# A nanobody against bacterial thioredoxin

An aspartate sat in the middle of our site on bacterial thioredoxin, a charged residue on a strand otherwise rich in hydrophobic side chains, with helices nearby.

The target: MKPIELKEATFADQIAKGVTLVDFWAAWCGPCKMQGPILDALAADLGDAVTIGKINVDDEAALAGRFNIRSIPTLAIFKDGQLADISVGLQSKEALRAKIDAILQ

The starting nanobody: QVQLVESGGGLVQPGGSLRLSCAASGRTFRHLMINWVRQPPGKGLEWVSGINGDGNYITYADSVEGRFTIIRDNDKKMVYLQMTSLKTEDTAVYYCAKGVPPGGGQRFDYEGQGTQVTVSS

Backbone model:
């Protein structure tokens, strides 16, 4: 329910089970500020079905590089430790819900 | 569930070209990243290329960048791998996969039989 901060050292363990939606963001990013409330609403709808994680690209350059993050926000969805999809740019709640529903099937 | 079936492999000469196809079933295909992975003779699986559901996030392994192009058609539920300038080192069974480990490794989410590509003079 509450977003978790992901760092290189804890990333693998924190995405290992279930569905984790990871928000690559930075404080200077205007559209990232709009993405936050959307993720809060999505988490409220989905409860324990999805974990929301956040990666600050200024603090975690190695993680951002590993996923070739070239613009923010970028949202990655993992299922049981595997990258299931990645979405570039600001995403609506409905778009993210459709992807999560597809992954949970 | 999304099921993936590979086709289009064959025997080609070095420098040749070949296009692999990955045909999908299931309504949720457009929401999933699709990857090509390959298994060279006597070796483990290696990741080749990936394309996200939206088609605007595309990545390649260093060994194939500039030679291979991954293409996605969500309306036809197809992913292709256009291969050019083929080398003997590209000889492998190629699979399309729904999930890949983010840090490398051998655990890929594929179910098809794969398609054999043989590059030989």
């Amino acid at each position: 329910m509450k977003p978790i901060e992901l760092k290189e050292a804890t990333f693998a363990d924190q995405i290992a089970k279930g569905v984790t939606l990871v928000d690559f963001w930075a404080a200077w990013c205007g559209p990232c500020k709009m993405q936050g409330p959307i993720l809060d609403a999505l988490a409220a709808d989905l409860g324990d079905a999805v974990t929301i994680g956040k990666i600050n690209v200024d603090d975690e350059a190695a993680l951002a590089g590993r996923f070739n993050i070239r613009s923010i926000p970028t949202l990655a969805i993992f299922k049981d430790g595997q990258l299931a999809d990645i979405s570039v740019g600001l995403q609506s709640k409905e778009a993210l819900r459709a992807k999560i529903d597809a992954i949970l099937q | 569930q999304v099921q993936l079936v590979e086709s289009g492999g064959g025997l080609v000469q070095p420098g040749g070209s070949l296009r692999l196809s990955c045909a999908a079933s299931g309504r949720t295909f457009r929401h999933l990243m699709i990857n090509w992975v390959r298994q060279p003779p006597g070796k483990g699986l290696e990741w080749v290329s990936g394309i996200n559901g939206d088609g605007n996030y595309i990545t390649y392994a260093d060994s194939v960048e500039g030679r291979f192009t991954i293409i996605r058609d969500n309306d036809k539920k197809m992913v292709y791998l256009q291969m050019t300038s083929l080398k003997t080192e590209d000889t492998a069974v190629y699979y399309c996969a729904k999930g890949v480990p983010p840090g490398g490794g051998q655990r890929f989410d594929y179910e098809g039989q794969g398609t054999q590509v043989t590059v030989s003079s």

Every structure and effect here was predicted, and none was measured. Numbering runs sequentially along each chain, without an antibody scheme.

That aspartate, target D85, initially accepted hydrogen bonds from the backbones of binder M33 and G53. Binder M33 and V100 also paired backbone to backbone with target A84 and L83, respectively. Let us follow the substitutions, comparing each round with the best design so far, the reference.

## 1. P101→W

Tryptophan at binder position 101 left predicted binding about the same, so the reference stood. Proline had grazed target G81 and Q82, whereas tryptophan lay against target R66 and F67. Losses elsewhere may have cancelled that gain: binder P102 left target F78, and binder R107 lost its backbone hydrogen bond to target Q82.

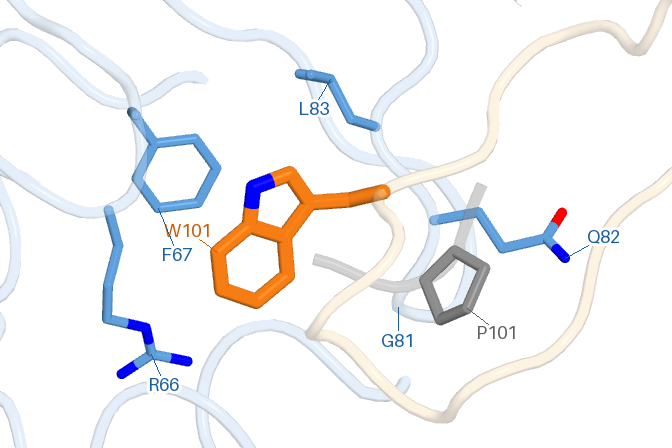
P101→W, with the old side chain gray, the new one orange, and target R66, F67, G81, Q82 and L83 blue. In every panel, a dashed line is a polar contact in that particular model; the discussion ignores those that don't recur across predictions.

## 2. V100→P

This substitution was predicted to weaken binding greatly and was dropped. Binder V100 had shared a backbone hydrogen bond with target L83, but the variant could not be placed reliably. Proline lacks an amide hydrogen and restricts the backbone, either of which could have spoiled the pairing.

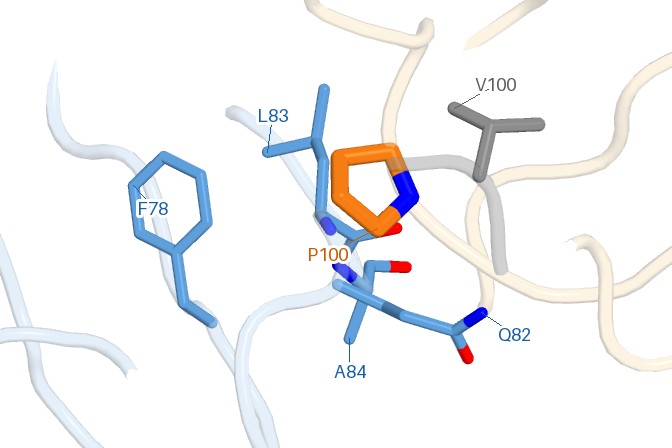
V100→P, laid onto the earlier pose, beside target F78, Q82, L83 and A84.

## 3. G103→L

Leucine at binder position 103 was expected to help, and it entered the reference. Glycine had made no lasting contact, while leucine reached target F11, A12 and R66. The gain probably came from burying nonpolar surface against these helical residues.

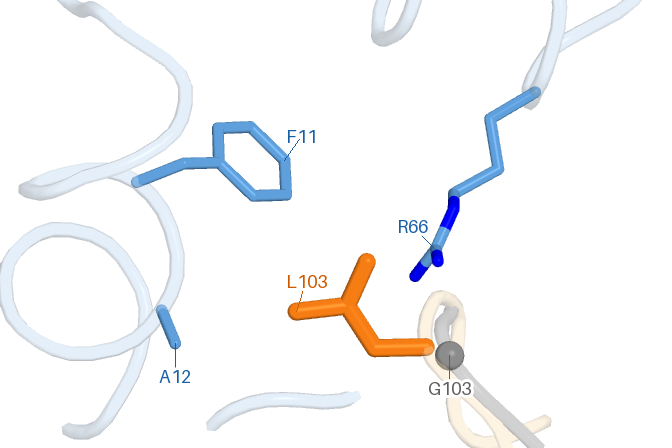
G103→L beside target F11, A12 and R66.

## 4. P102→Q

Glutamine at binder position 102 was far inferior by the score and was discarded. Proline had rested against target F67, F78 and Q82. Now the nanobody sat differently, with glutamine only brushing target W28, R70 and S71. A flexible, polar side chain presumably suited the aromatic patch poorly.

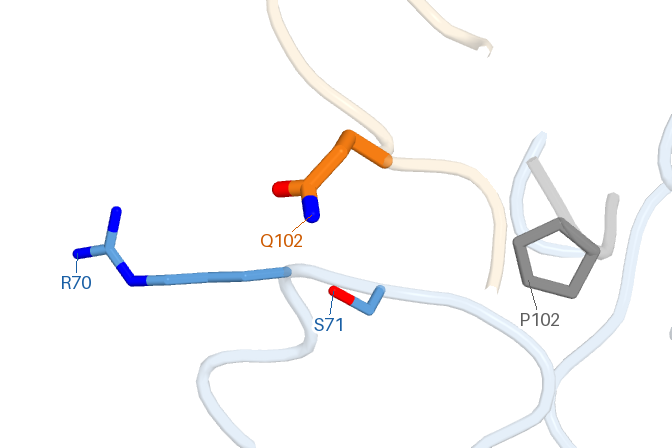
P102→Q, with the old binder laid onto the new pose, beside target R70 and S71.

## 5. H31→Y, L32→F and P101→W

Together, these substitutions were predicted to strengthen binding, and all were carried forward. Binder Y31 kept histidine's contacts with target A98, K99 and A102. Binder F32 settled against target A84, A102 and I103, where leucine had made only glancing contacts. Binder W101 now covered target G81 and Q82 and hydrogen-bonded to the backbone of target D80.

Elsewhere, binder L103 reached target I15, binder P102 traded target F78 for L83, and binder D109 replaced R107 in bonding to target Q82. The larger rings may have filled the interface more fully, but no single substitution could be credited.

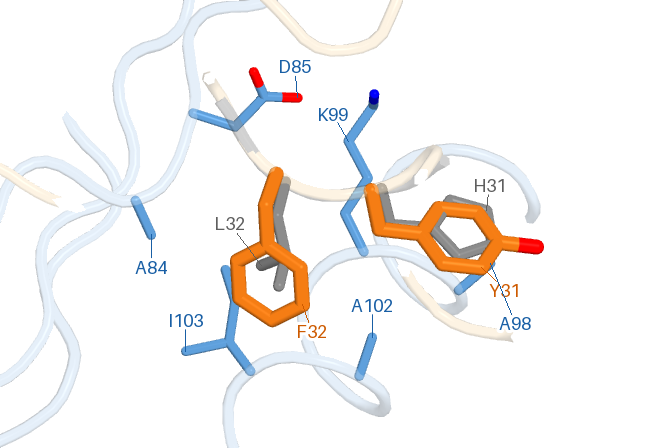
H31→Y and L32→F beside target A84, D85, A98, K99, A102 and I103.

## 6. F32→M, M33→L and N56→M

This combination was expected to hurt badly and was set aside. Binder positions 32 and 56 retained only faint contact with target A84 and V88, respectively. Target D85 lost its bonds from the binder backbone at 33 and 53, and the salt bridge between binder D54 and target K99 broke. That polar network's loss probably mattered, though the substitutions' separate effects remained unknown.

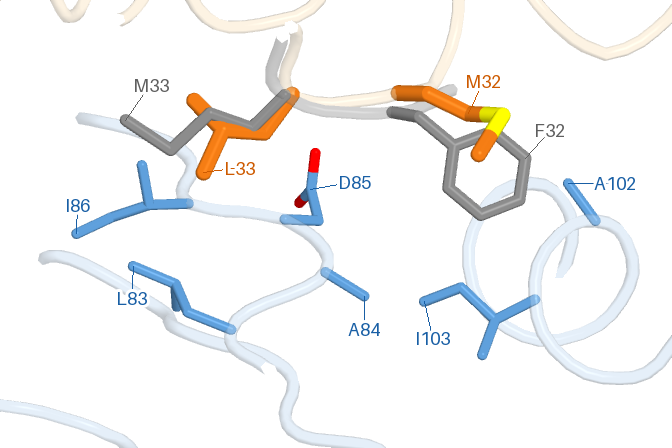
M33→L and F32→M beside target L83, A84, D85, I86, A102 and I103.

## 7. Y57→F

Removing the hydroxyl from binder Y57 was predicted to weaken binding, so tyrosine stayed. Phenylalanine still lay against target N68, I86 and V88 but could not hydrogen-bond to the backbone of target F67. With the ring's contacts preserved, that bond was the likely difference.

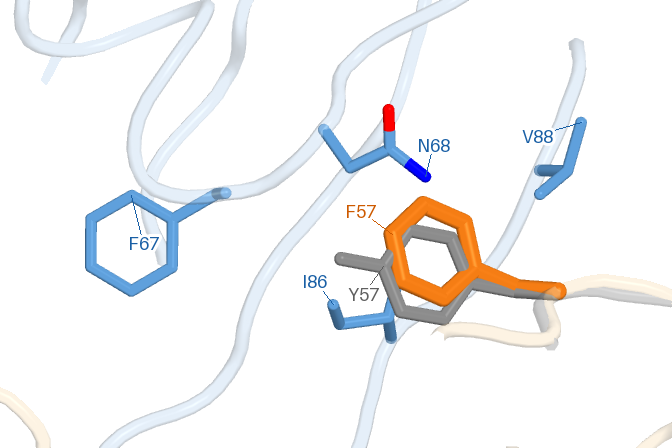
Y57→F beside target F67, N68, I86 and V88.

## 8. N52→G

With glycine at binder position 52, the design was superior by the score and became the reference. Asparagine's hydrogen bond to the backbone of target I86 disappeared. In exchange, binder M33 reached that isoleucine, and binder D54 and N56 both bonded to target S87. Removing a side chain apparently let its neighbours fit the strand better.

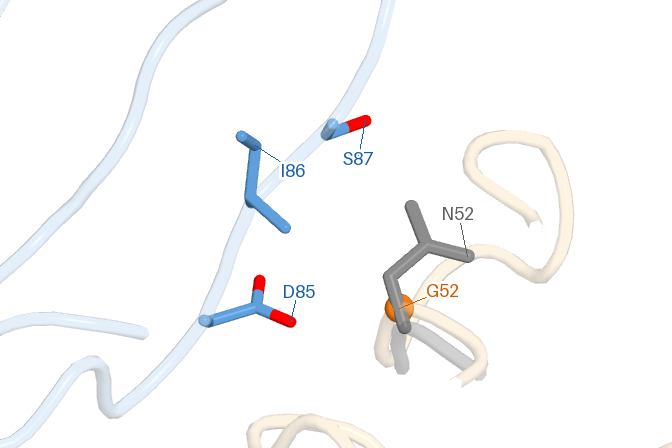
N52→G beside target D85, I86 and S87.

## 9. T28→A

Alanine at binder position 28 made no appreciable difference by the score, and threonine remained. Contact with target A102 dwindled to a graze, suggesting that it had contributed little.

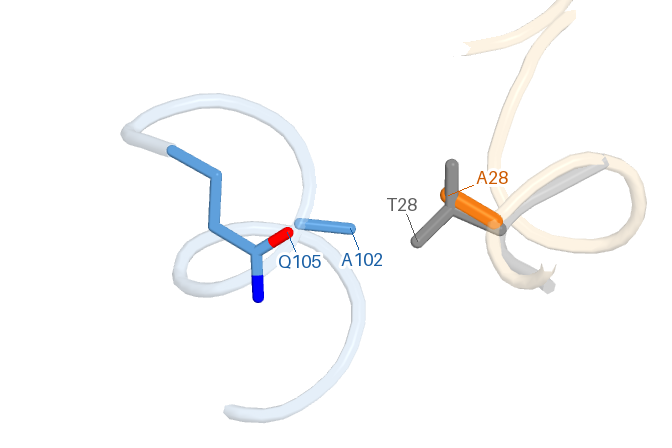
T28→A beside target A102 and Q105.

## 10. G53→H

Histidine at binder position 53 was expected to hurt and was not kept. It preserved the backbone bond to target D85, added a side-chain bond there, and leaned on target K99. However, binder D54 lost its salt bridge to that lysine, which may have outweighed the additions.

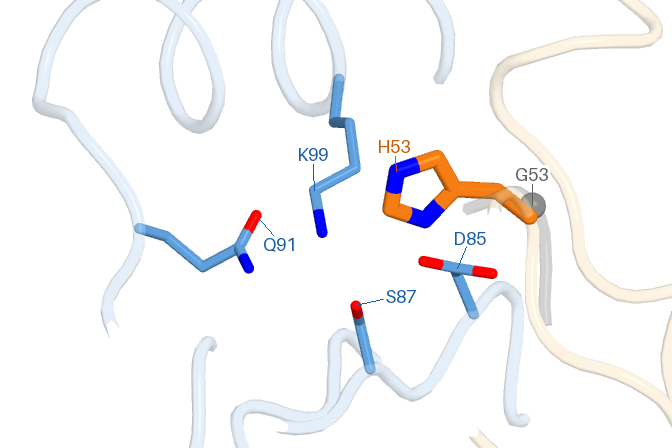
G53→H beside target D85, S87, Q91 and K99.

## 11. Y31→L

Leucine was inferior to binder Y31 by the score, leaving the reference unchanged. Tyrosine had spanned target A98, K99 and A102, while leucine held only the lysine. A broad, flat ring probably covered this helix face better.

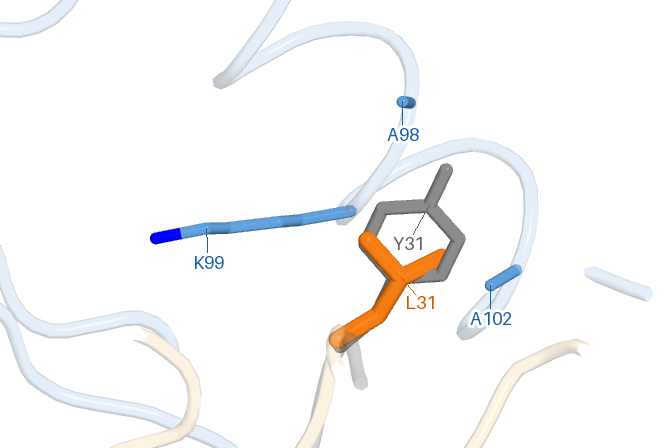
Y31→L beside target A98, K99 and A102.

## 12. Q106→R

Arginine at binder position 106 was predicted to weaken binding, so glutamine stayed. Neither residue touched the target consistently, and the contacts did not explain the result.

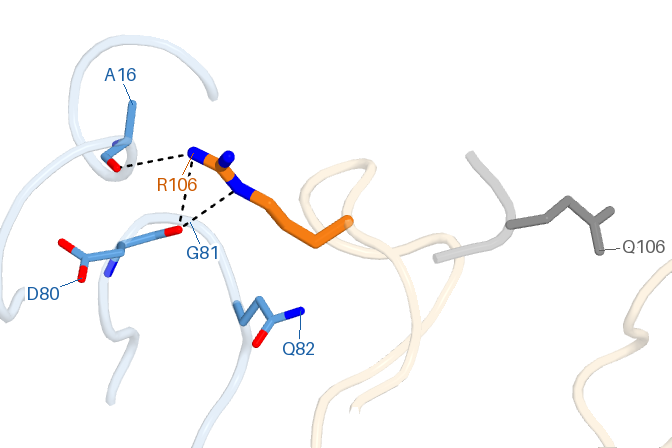
Q106→R, with the old binder laid onto the new pose, beside target A16, D80, G81 and Q82.

## 13. Y31→I

Replacing binder Y31 with isoleucine was expected to hurt severely, and the reference held. Contact with target K99 and A102 survived, but target A98 was lost. Branching near the backbone may have fitted poorly, although the contacts did not explain why isoleucine fared worse than leucine.

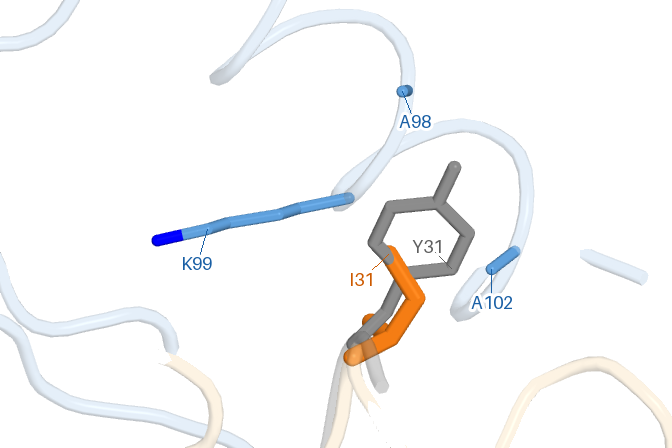
Y31→I beside target A98, K99 and A102.

## 14. Y31→E

By the score, glutamate at binder position 31 was far inferior, and it too was dropped. It touched target K99 and A102 but missed A98, and formed no salt bridge with the lysine. It probably placed an unsatisfied charge on a largely nonpolar surface.

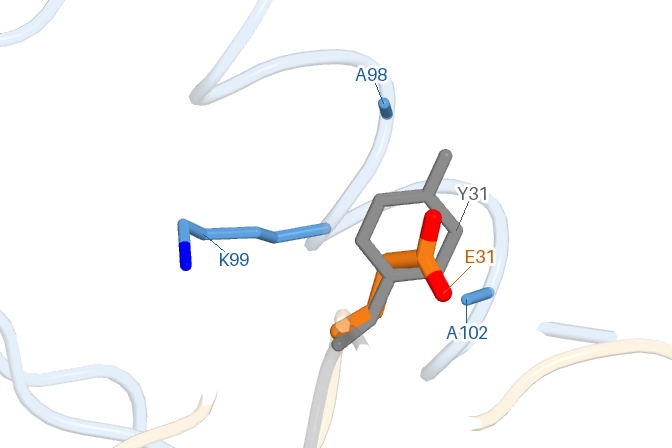
Y31→E beside target A98, K99 and A102.

## 15. P102→L

Binding was predicted to weaken with leucine at binder position 102, so proline remained. Both residues rested on target F67. The contacts gave no explanation, but proline's ring may have held the loop in a useful shape.

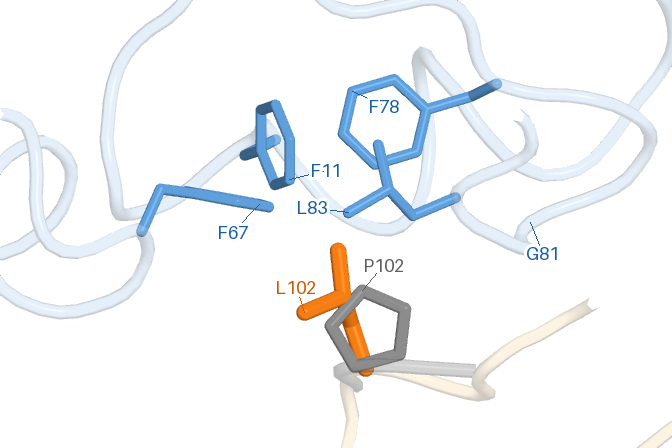
P102→L beside target F11, F67, F78, G81 and L83.

## 16. P102→I

Isoleucine at binder position 102 was likewise expected to hurt and was discarded. Contact with target F67 again persisted. Taken with glutamine and leucine, this suggested that the position benefited from both nonpolar character and proline's geometry.

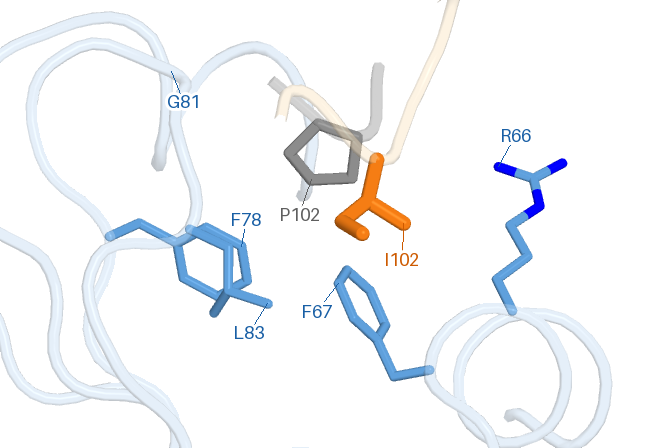
P102→I beside target R66, F67, F78, G81 and L83.

## 17. Y57→N

Asparagine at binder position 57 was predicted to weaken binding sharply and was not adopted. Tyrosine had bonded to the backbone of target F67 and covered target I86 and V88, whereas the variant had no dependable pose. Asparagine presumably lacked the reach for either job, while phenylalanine had managed one.

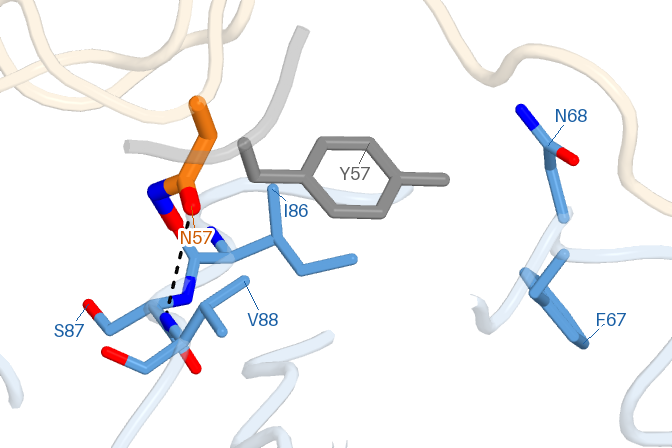
Y57→N beside target F67, N68, I86, S87 and V88.

## What this target wanted

The best design carried H31→Y, L32→F, N52→G, P101→W and G103→L. It was far superior to the start by the score, with a confidently predicted interface.

Its sequence: QVQLVESGGGLVQPGGSLRLSCAASGRTFRYFMINWVRQPPGKGLEWVSGIGGDGNYITYADSVEGRFTIIRDNDKKMVYLQMTSLKTEDTAVYYCAKGVWPLGGQRFDYEGQGTQVTVSS

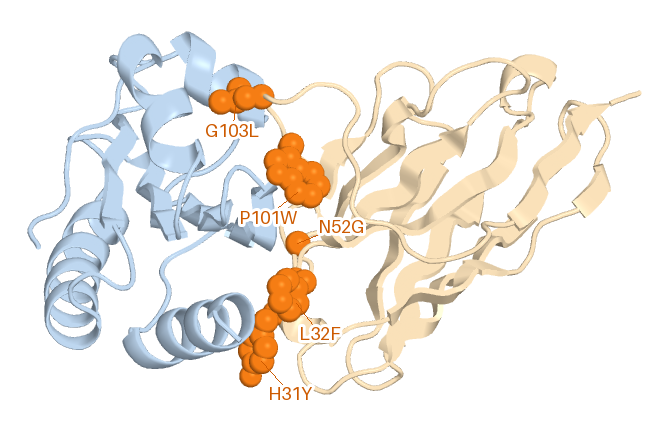
The final complex, with the target pale blue, the binder pale orange, and side chains that differ from the start as orange spheres.

So what should you take away? Along the target strand, the predictions favored backbone pairing from binder M33 and V100, with glycines at binder positions 52 and 53. They favored short polar residues at binder 54 and 56 to meet target S87, with the aspartate at 54 also bridging to target K99.

Around that core, they favored tyrosine at binder 31 across the helix, and at binder 57 for both ring and hydroxyl. Binder P102 suited target F67, and binder L103 suited the patch around target F11. Aromatic binder F32 and W101 were favored only as part of a combination.

The predictions argued against proline at binder 100, replacing the proline at 102, aliphatic or acidic residues at 31, and arginine at 106. They also disfavored extra contacts near target D85 when these came at the cost of the neighbouring salt bridge.